Designing an antibody against the lectin domain of hemolysin 4

The target is the ricin B-type lectin domain of hemolysin 4 from Aeromonas salmonicida. The site spans loops, strands and a short helical stretch, mixing hydrophobic side chains with charged ones and exposed backbone.

Target sequence: RPVNLQLGGFDNRCLSAGAEHGLSAVTCDETSAAQSFIYDQYGRYVSALDTRRCLDGNNLGQLQSCRLSLGQRWEWKADSDALSNLSAHQLL

The binder is an antibody Fv, starting from these sequences: VH: QVQLVQSGAEVKKPGSSVKVSCKASGYTFTPHGISWVRQAPGQGLEWIGGIILRGGKINYNAKFQGRVTITVDKSTTTAYMELSSLRSEDTAVYFCARLPPGLFPLLMNVWGQGTTVTVSS VL: DIQMTQSPSSLSASVGDRVTITCKASQSINTFLAWYQQKPGKAPKFLIYAASWLESGVPDRFSGSGSGTDFTLTISSLQPEDFATYFCQQLINYPITFGQGTKLEIK

This is the structural model for those sequences.
């Protein structure tokens, strides 16, 4: 159920949580909990390392406290083969 | 290896057209896009337009409205930019660049080598 | 349209120096900013995206920071190969816009 979030168009790069919940793109590692995210019933990507922290399209520098906001809701867009953020209208 | 290879330098007269090609190789073409940027001598970067291949959406800079056409031949993985009604101020190096899918569709993460277009009498 | 303004337009620095280049957006772009390096006669080279994420193979002396409207590119210990012009680009909206560039000369 946990997944890696791989960046399309980059050579083997996945989102990774680091110190103080900072986000970066690093070489994908399926065994790394820092690269593991859970898509919840509210459409959020929750960190497997700290389930109080969510991917927020309005701030990709750092995981944010999970909240019910459009900035933390993501939808798969099959016609673009990408994730879309409901607040920023961005694709992943 | 991921690579964008552009057609060679062109010398053109005012009022004519130029069509620059950009051959992509080393990656899966259709999830990506192609953008076109130019740089006049001693100047900064100026976006011309781009295409997102999935869905075929094309965006042009309004400055070039009516003069630029972007097309793609998927069978040869080649993008084209045609600029018509050329003027001397269109003298520049023209670059193509690859746009990734996903979070950063405006990011130019791979660049072609550039094509010098010179417009003179 | 989102205007991107870089400063300074040029600067000279010595090998080993710490160099900071700034980029301002005319409206918030969150962290959606890229930095490119361009050497004379060459195409731009992509360095940083999402304001602070280094591309693979970019030396760790390069770093980016900022969010909202104010962004910086820092080279912590300048090397001879860092002589180039640096451009920022917003990654959020059409039309695509770049800063005017910062020319870094090594003395």
């Amino acid at each position: 159920r946990p997944v890696n979030l791989q960046l399309g168009g980059f050579d083997n790069r996945c989102l990774s949580a680091g110190a103080e919940h900072g986000l970066s793109a690093v070489t994908c590692d399926e065994t790394s909990a820092a690269q593991s995210f859970i898509y919840d019933q509210y459409g959020r990507y929750v960190s497997a390392l700290d389930t109080r922290r969510c991917l927020d399209g309005n701030n990709l520098g750092q995981l944010q406290s999970c909240r019910l906001s459009l900035g933390q809701r993501w939808e798969w867009k099959a016609d673009s083969d990408a994730l879309s953020n409901l607040s920023a209208h961005q694709l992943l | 290896q991921v690579q964008l290879v552009q057609s060679g330098a062109e010398v053109k007269k005012p009022g004519s057209s130029v069509k620059v090609s950009c051959k992509a190789s080393g990656y899966t073409f259709t999830p990506h896009g192609i953008s076109w940027v130019r740089q006049a001598p001693g100047q900064g970067l100026e976006w011309i337009g781009g295409i997102i291949l999935r869905g075929g959406k094309i965006n042009y800079n309004a400055k070039f409205q009516g003069r630029v056409t972007i097309t793609v031949d998927k069978s040869t993985t080649t993008a084209y930019m045609e600029l018509s009604s050329l003027r001397s101020e269109d003298t520049a190096v023209y670059f193509c660049a690859r746009l990734p899918p996903g979070l950063f569709p405006l990011l130019m993460n791979v660049w072609g080598q550039g094509t010098t277009v010179t417009v003179s009498s | 349209d989102i205007q991107m303004t870089q400063s300074p337009s040029s600067l000279s620095a010595s090998v080993g120096d710490r160099v900071t280049i700034t980029c301002k957006a005319s409206q918030s772009i969150n962290t959606f900013l890229a930095w490119y390096q361009q050497k004379p006669g060459k195409a731009p080279k992509f360095l940083i995206y999402a304001a602070s994420w280094l591309e693979s193979g970019v030396p760790d002396r390069f770093s980016g920071s900022g969010s909202g409207t104010d962004f910086t590119l820092t080279i912590s210990s300048l090397q001879p190969e860092d002589f180039a012009t640096y451009f920022c680009q917003q990654l959020i909206n059409y039309p695509i816009t770049f800063g005017q560039g910062t020319k870094l000369e090594i003395k």

Nothing here is measured: structures and binding effects alike are computed predictions. Binder residues are marked HC (heavy chain) or LC (light chain), and unmarked residues belong to the target. Numbering runs sequentially along each chain. Each trial makes a mutation in the reference, the best design so far.

1. HC His32, in CDR-H1, rests against Gly9 in a target loop. Is the HC H32S variant predicted to bind less well than the reference? Yes, the model predicts weaker binding, and histidine stays. The variant cannot be placed reliably on the target, so the reason is uncertain, but serine may be too small to cover the glycine as a flat ring does.

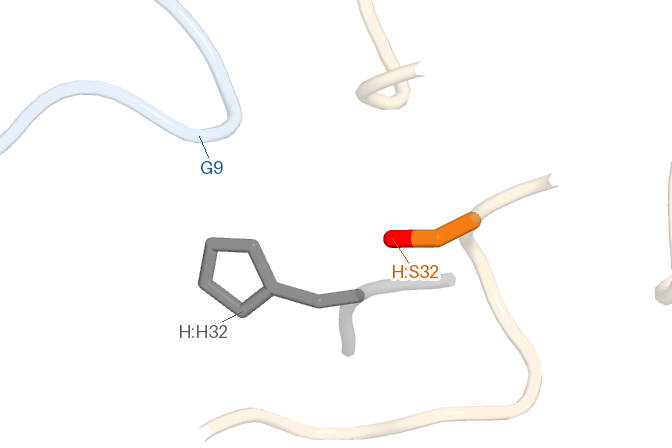
HC H32S beside Gly9, with the old side chain in gray, the new one in orange and the target in blue. Throughout, dashed lines are the polar contacts of just the one model drawn; only those that persist from model to model count as bonds in the text.

2. LC Thr31, in CDR-L1, hydrogen-bonds to the backbone of Leu60. How is binding affected by LC T31H? Very positively, in the prediction, and this variant becomes the reference. Histidine keeps the hydrogen bond and also lies against Asn59 and Leu60. The binder shifts, bringing HC Ile52 to Ser80 and HC Pro101 to Asp81, while HC His32 leaves Gly9. The gain probably reflects both the ring's broader contact and the new seating.

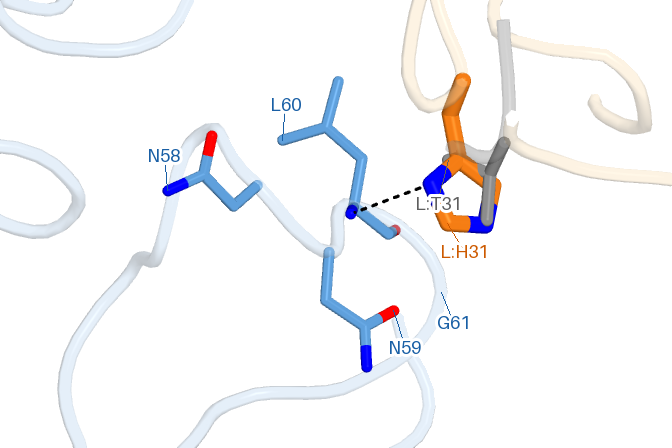
LC T31H with Asn58, Asn59, Leu60 and Gly61.

3. LC Glu55, in CDR-L2, touches Gly9 and Phe10 and hydrogen-bonds to the Phe10 backbone. Does LC E55D leave binding increased, decreased or unchanged? Predicted binding is about unchanged, and the reference keeps glutamate. The shorter aspartate gives up those contacts and sits near the like charge of Asp11. That looks unfavorable, so the contacts do not explain the neutral result.

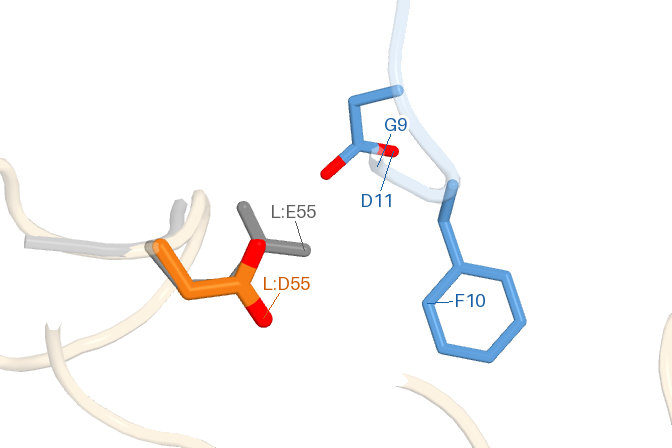
LC E55D with Gly9, Phe10 and Asp11.

4. HC Gly102, in CDR-H3, forms backbone-to-backbone hydrogen bonds with Asp81 and Leu83 on a target strand. Is weaker binding predicted for HC G102F? Yes, predicted binding is much weaker, so glycine remains. No dependable arrangement of the complex emerges. Backbone pairing requires a close approach, which a bulky ring would probably obstruct.

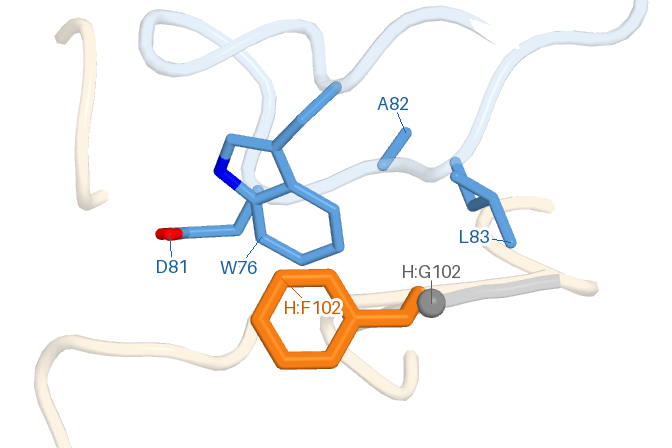
HC G102F laid onto the reference pose, with Trp76, Asp81, Ala82 and Leu83.

5. HC Leu107, also in CDR-H3, has no consistent contact with the target in the reference. What does HC L107R do to binding? It lowers predicted binding sharply and is dropped. The variant's position on the target is uncertain, and no lost contact explains the result. Leucine may support the loop's shape in a spot that cannot accommodate a long, charged side chain.

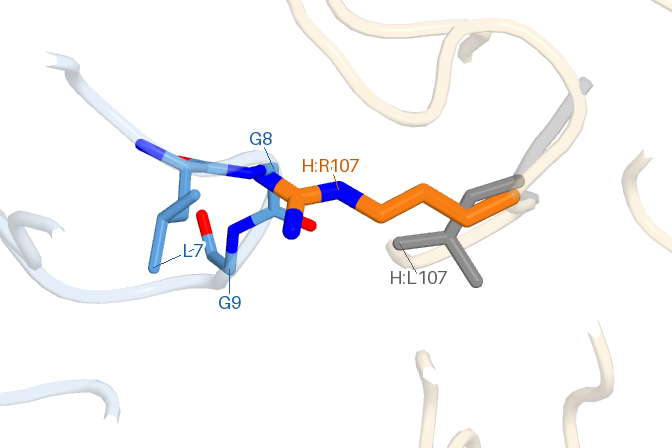
HC L107R laid onto the reference pose, with Leu7, Gly8 and Gly9.

6. LC His31 lies against Asn59 and Leu60 and hydrogen-bonds to the latter's backbone. Would you class binding after LC H31S as increased, decreased or unchanged? Decreased, by the prediction, so histidine is kept. Serine reaches the same residues and retains the hydrogen bond. Elsewhere, HC Leu107 meets Phe10, while HC Val110 loses it and LC Phe32 loses His89. Since threonine and serine both make the bond yet trail histidine, the larger ring is the likely advantage.

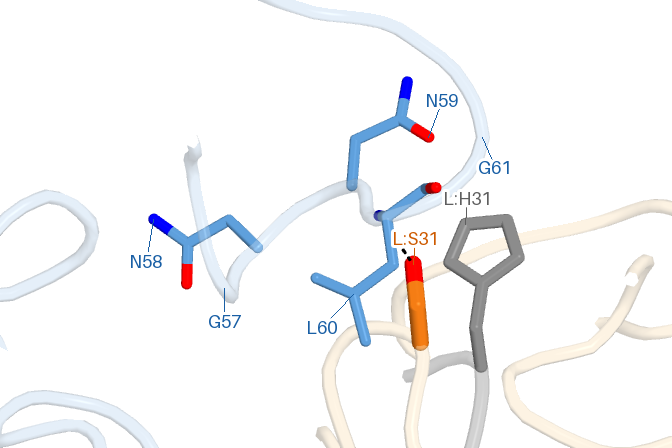
LC H31S with the target loop from Gly57 to Gly61.

7. HC Pro31, in CDR-H1, only grazes Asp81. Would the HC P31S variant be predicted to bind less well than the reference? No, better binding is expected, and the mutation is carried forward. Serine's own contact with Asp81 is just as faint, but HC Ile52 now reaches Asp81 and HC Lys57 meets Asp79. The benefit seems indirect: removing a rigid proline may let neighboring CDR-H2 settle against the target.

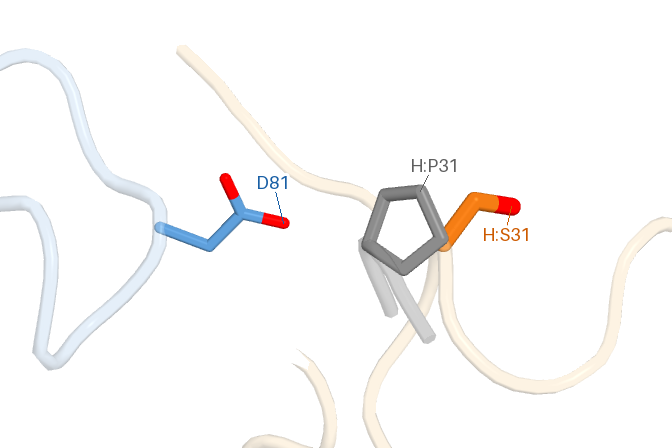
HC P31S beside Asp81.

8. HC Pro105, in CDR-H3, sits against Ala82 and Leu92. How does binding respond to HC P105K? Very negatively, as modelled, and proline stays. Lysine finds no lasting partner, and the binder moves. HC Pro100 gains Gly9 and Phe10, but HC Ile52 loses Ser80 and Asp81. A flexible, charged side chain probably replaces neither proline's nonpolar contact nor its restraint on the loop.

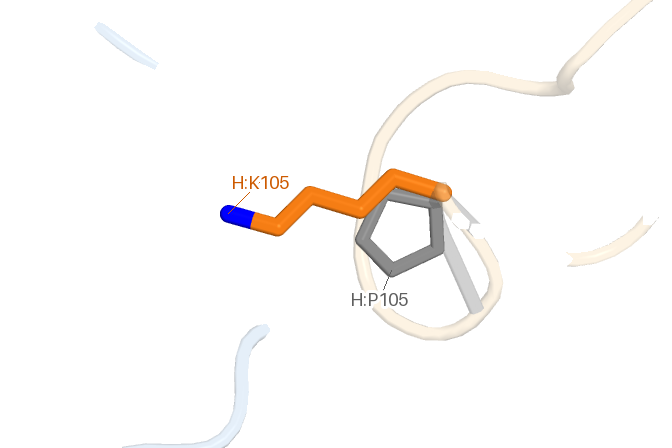
HC P105K with the reference laid onto the new pose and no target residue near enough to draw.

9. LC Phe32, in CDR-L1, leans on Leu60. Is binding increased, decreased or unchanged by LC F32N? Computed binding is greatly decreased, and the reference stands. Asparagine makes no stable contact, and the binder shifts, gaining contacts along Gly8 to Phe10 while HC Ile52 and HC Arg54 no longer rest on Asp81. Leu60 appears to need a broad hydrophobic partner, which a small amide cannot provide.

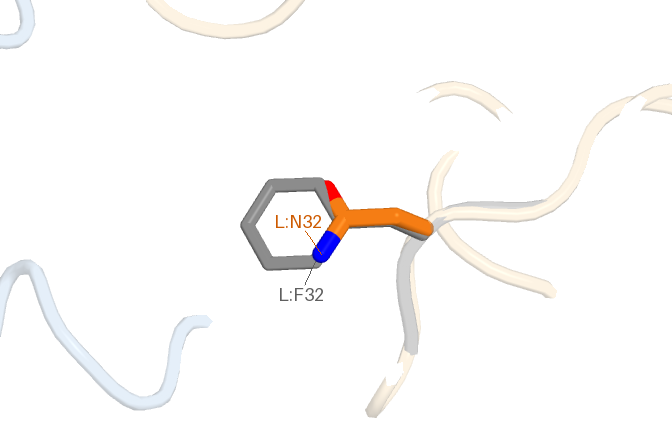
LC F32N with the reference laid onto the new pose and no target residue near enough to draw.

10. HC Leu103, in CDR-H3, contacts Trp74. Is poorer binding expected with HC L103V? Yes, far poorer binding is predicted, so leucine is retained. The model offers no trustworthy placement for this variant. Valine is also hydrophobic, but it is shorter and branches nearer the backbone, so it may fail to reach the tryptophan or may distort the backbone pairing next door.

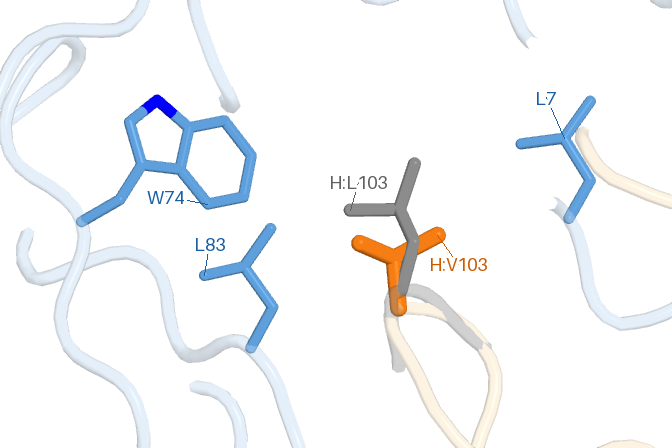
HC L103V laid onto the reference pose, with Leu7, Trp74 and Leu83.

11. LC Ile92, in CDR-L3, touches Ala88. How is binding affected by LC I92Y? The predicted effect is strongly negative, and isoleucine stays. Tyrosine contacts both Ala88 and His89, with hydrogen bonds to each, and further contacts form nearby. However, LC Asn30 leaves Asn58, and LC Trp53 loses Ser24 and its bond to the Leu23 backbone. The larger ring may gain local contacts at the expense of the light chain's overall fit.

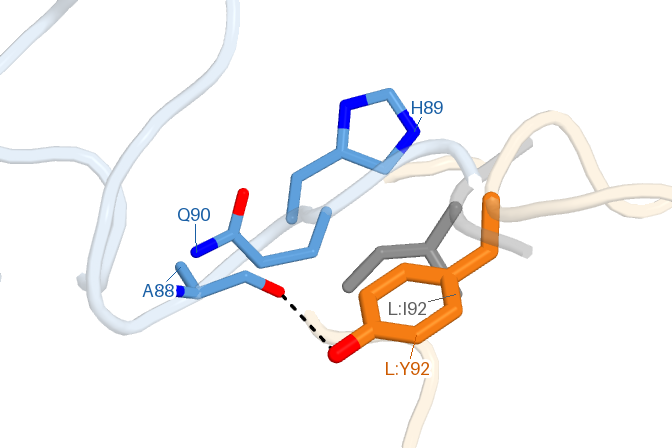
LC I92Y with Ala88, His89 and Gln90.

12. HC Ile52, in CDR-H2, rests on Ser80 and Asp81. Does binding rise, fall or hold steady with HC I52N? It is predicted to fall steeply, and the mutation is set aside. Asparagine keeps no regular hold on the target. In the shifted complex, HC Arg54 picks up Ser80, but HC Lys57 loses Asp79 and HC Pro101 loses Asp81. Although this patch is polar, it seems to favor a close-fitting nonpolar side chain here.

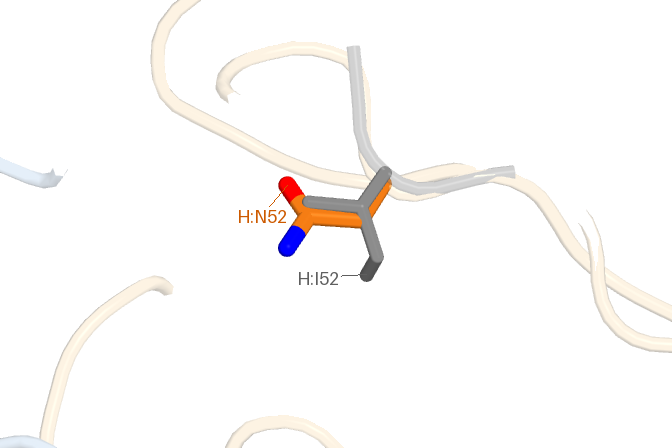
HC I52N with the reference laid onto the new pose and no target residue near enough to draw.

13. HC I52L replaces that same isoleucine, against Ser80 and Asp81, with its isomer. Is this variant predicted to bind less well than the reference? Yes, weaker binding is predicted, though the loss is smaller than with asparagine, and isoleucine remains. Leucine keeps Ser80 but misses Asp81, and LC Tyr94 loses Leu92. Together, the two mutations suggest that both hydrophobicity and branching matter at this position.

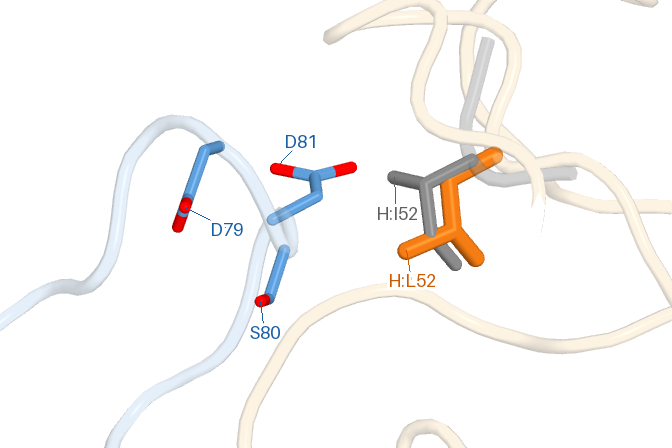
HC I52L with Asp79, Ser80 and Asp81.

14. HC Phe104, in CDR-H3, presses against Leu60. What happens to binding with HC F104Y? Modelled binding becomes far weaker, so phenylalanine is kept. The bound arrangement is too uncertain to reveal new contacts. Tyrosine adds only a hydroxyl, which may lack room or a hydrogen-bond partner in these hydrophobic surroundings.

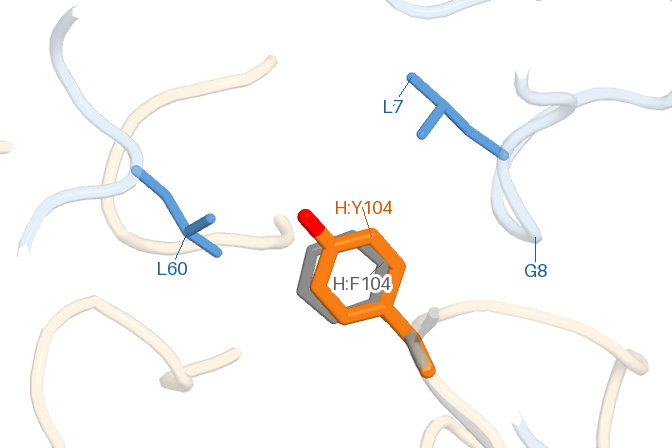
HC F104Y laid onto the reference pose, with Leu7, Gly8 and Leu60.

15. LC Tyr49, a framework residue, touches Leu7 and Gly9. Would you class binding after LC Y49E as increased, decreased or unchanged? Increased, according to the prediction, and the variant becomes the reference. Glutamate trades those contacts for a salt bridge with Arg13. HC His32 gains a hydrogen bond to the Gly8 backbone and HC Asn109 one to Asp11, while LC Glu55 loses its bond to Phe10. Pairing with the target's positive charge, along with these adjustments, probably outweighs the lost ring.

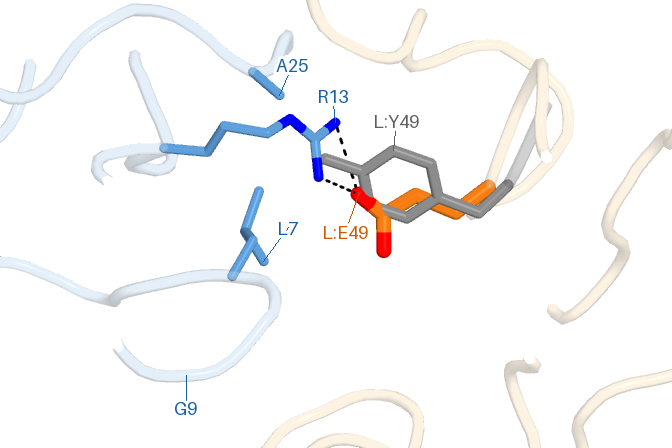
LC Y49E with Leu7, Gly9, Arg13 and Ala25.

The best design overall carries LC T31H, HC P31S and LC Y49E, and it is predicted to bind far better than the start, with a confidently modelled interface.

Final sequences: VH: QVQLVQSGAEVKKPGSSVKVSCKASGYTFTSHGISWVRQAPGQGLEWIGGIILRGGKINYNAKFQGRVTITVDKSTTTAYMELSSLRSEDTAVYFCARLPPGLFPLLMNVWGQGTTVTVSS VL: DIQMTQSPSSLSASVGDRVTITCKASQSINHFLAWYQQKPGKAPKFLIEAASWLESGVPDRFSGSGSGTDFTLTISSLQPEDFATYFCQQLINYPITFGQGTKLEIK

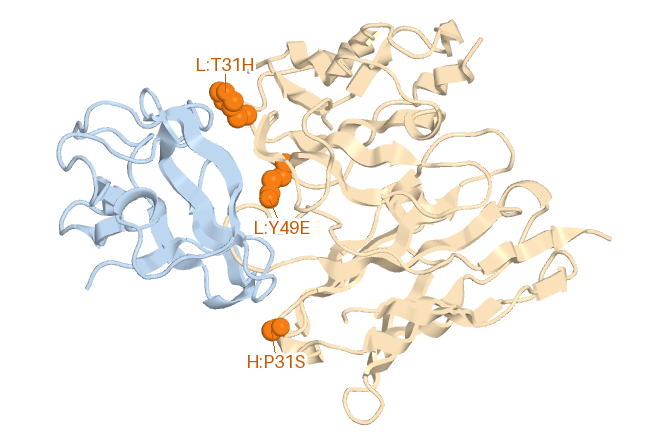
The whole final complex, with the target in pale blue, the binder in pale orange and the side chains that differ from the start as orange spheres.

What, then, does this target want? The predictions favor a closely fitted CDR-H3: HC Gly102 for backbone pairing with Asp81 and Leu83, HC Leu103 against Trp74, HC Phe104 against Leu60 and HC Pro105 against Ala82. They also favor rings around Leu60, at LC His31 and LC Phe32. LC Trp53 contributes broad contacts there, although no trial tests it.

Around this core, the predictions prefer isoleucine at HC 52 and LC 92, histidine at HC 32, and serine over proline at HC 31. Charged residues meet opposite charges in the final model: LC Glu49 and LC Glu55 pair with Arg13, while the untested HC Arg54 and HC Arg98 pair with Asp81 and Asp11, respectively.

The predictions argue against bulk at HC 102, positive charge at HC 105 or HC 107, and small polar replacements for the hydrophobic contacts. Even conservative swaps at HC 52, HC 103 and HC 104 weaken predicted binding, and extra local contacts, as with tyrosine at LC 92, need to be weighed against what the rest of the interface loses.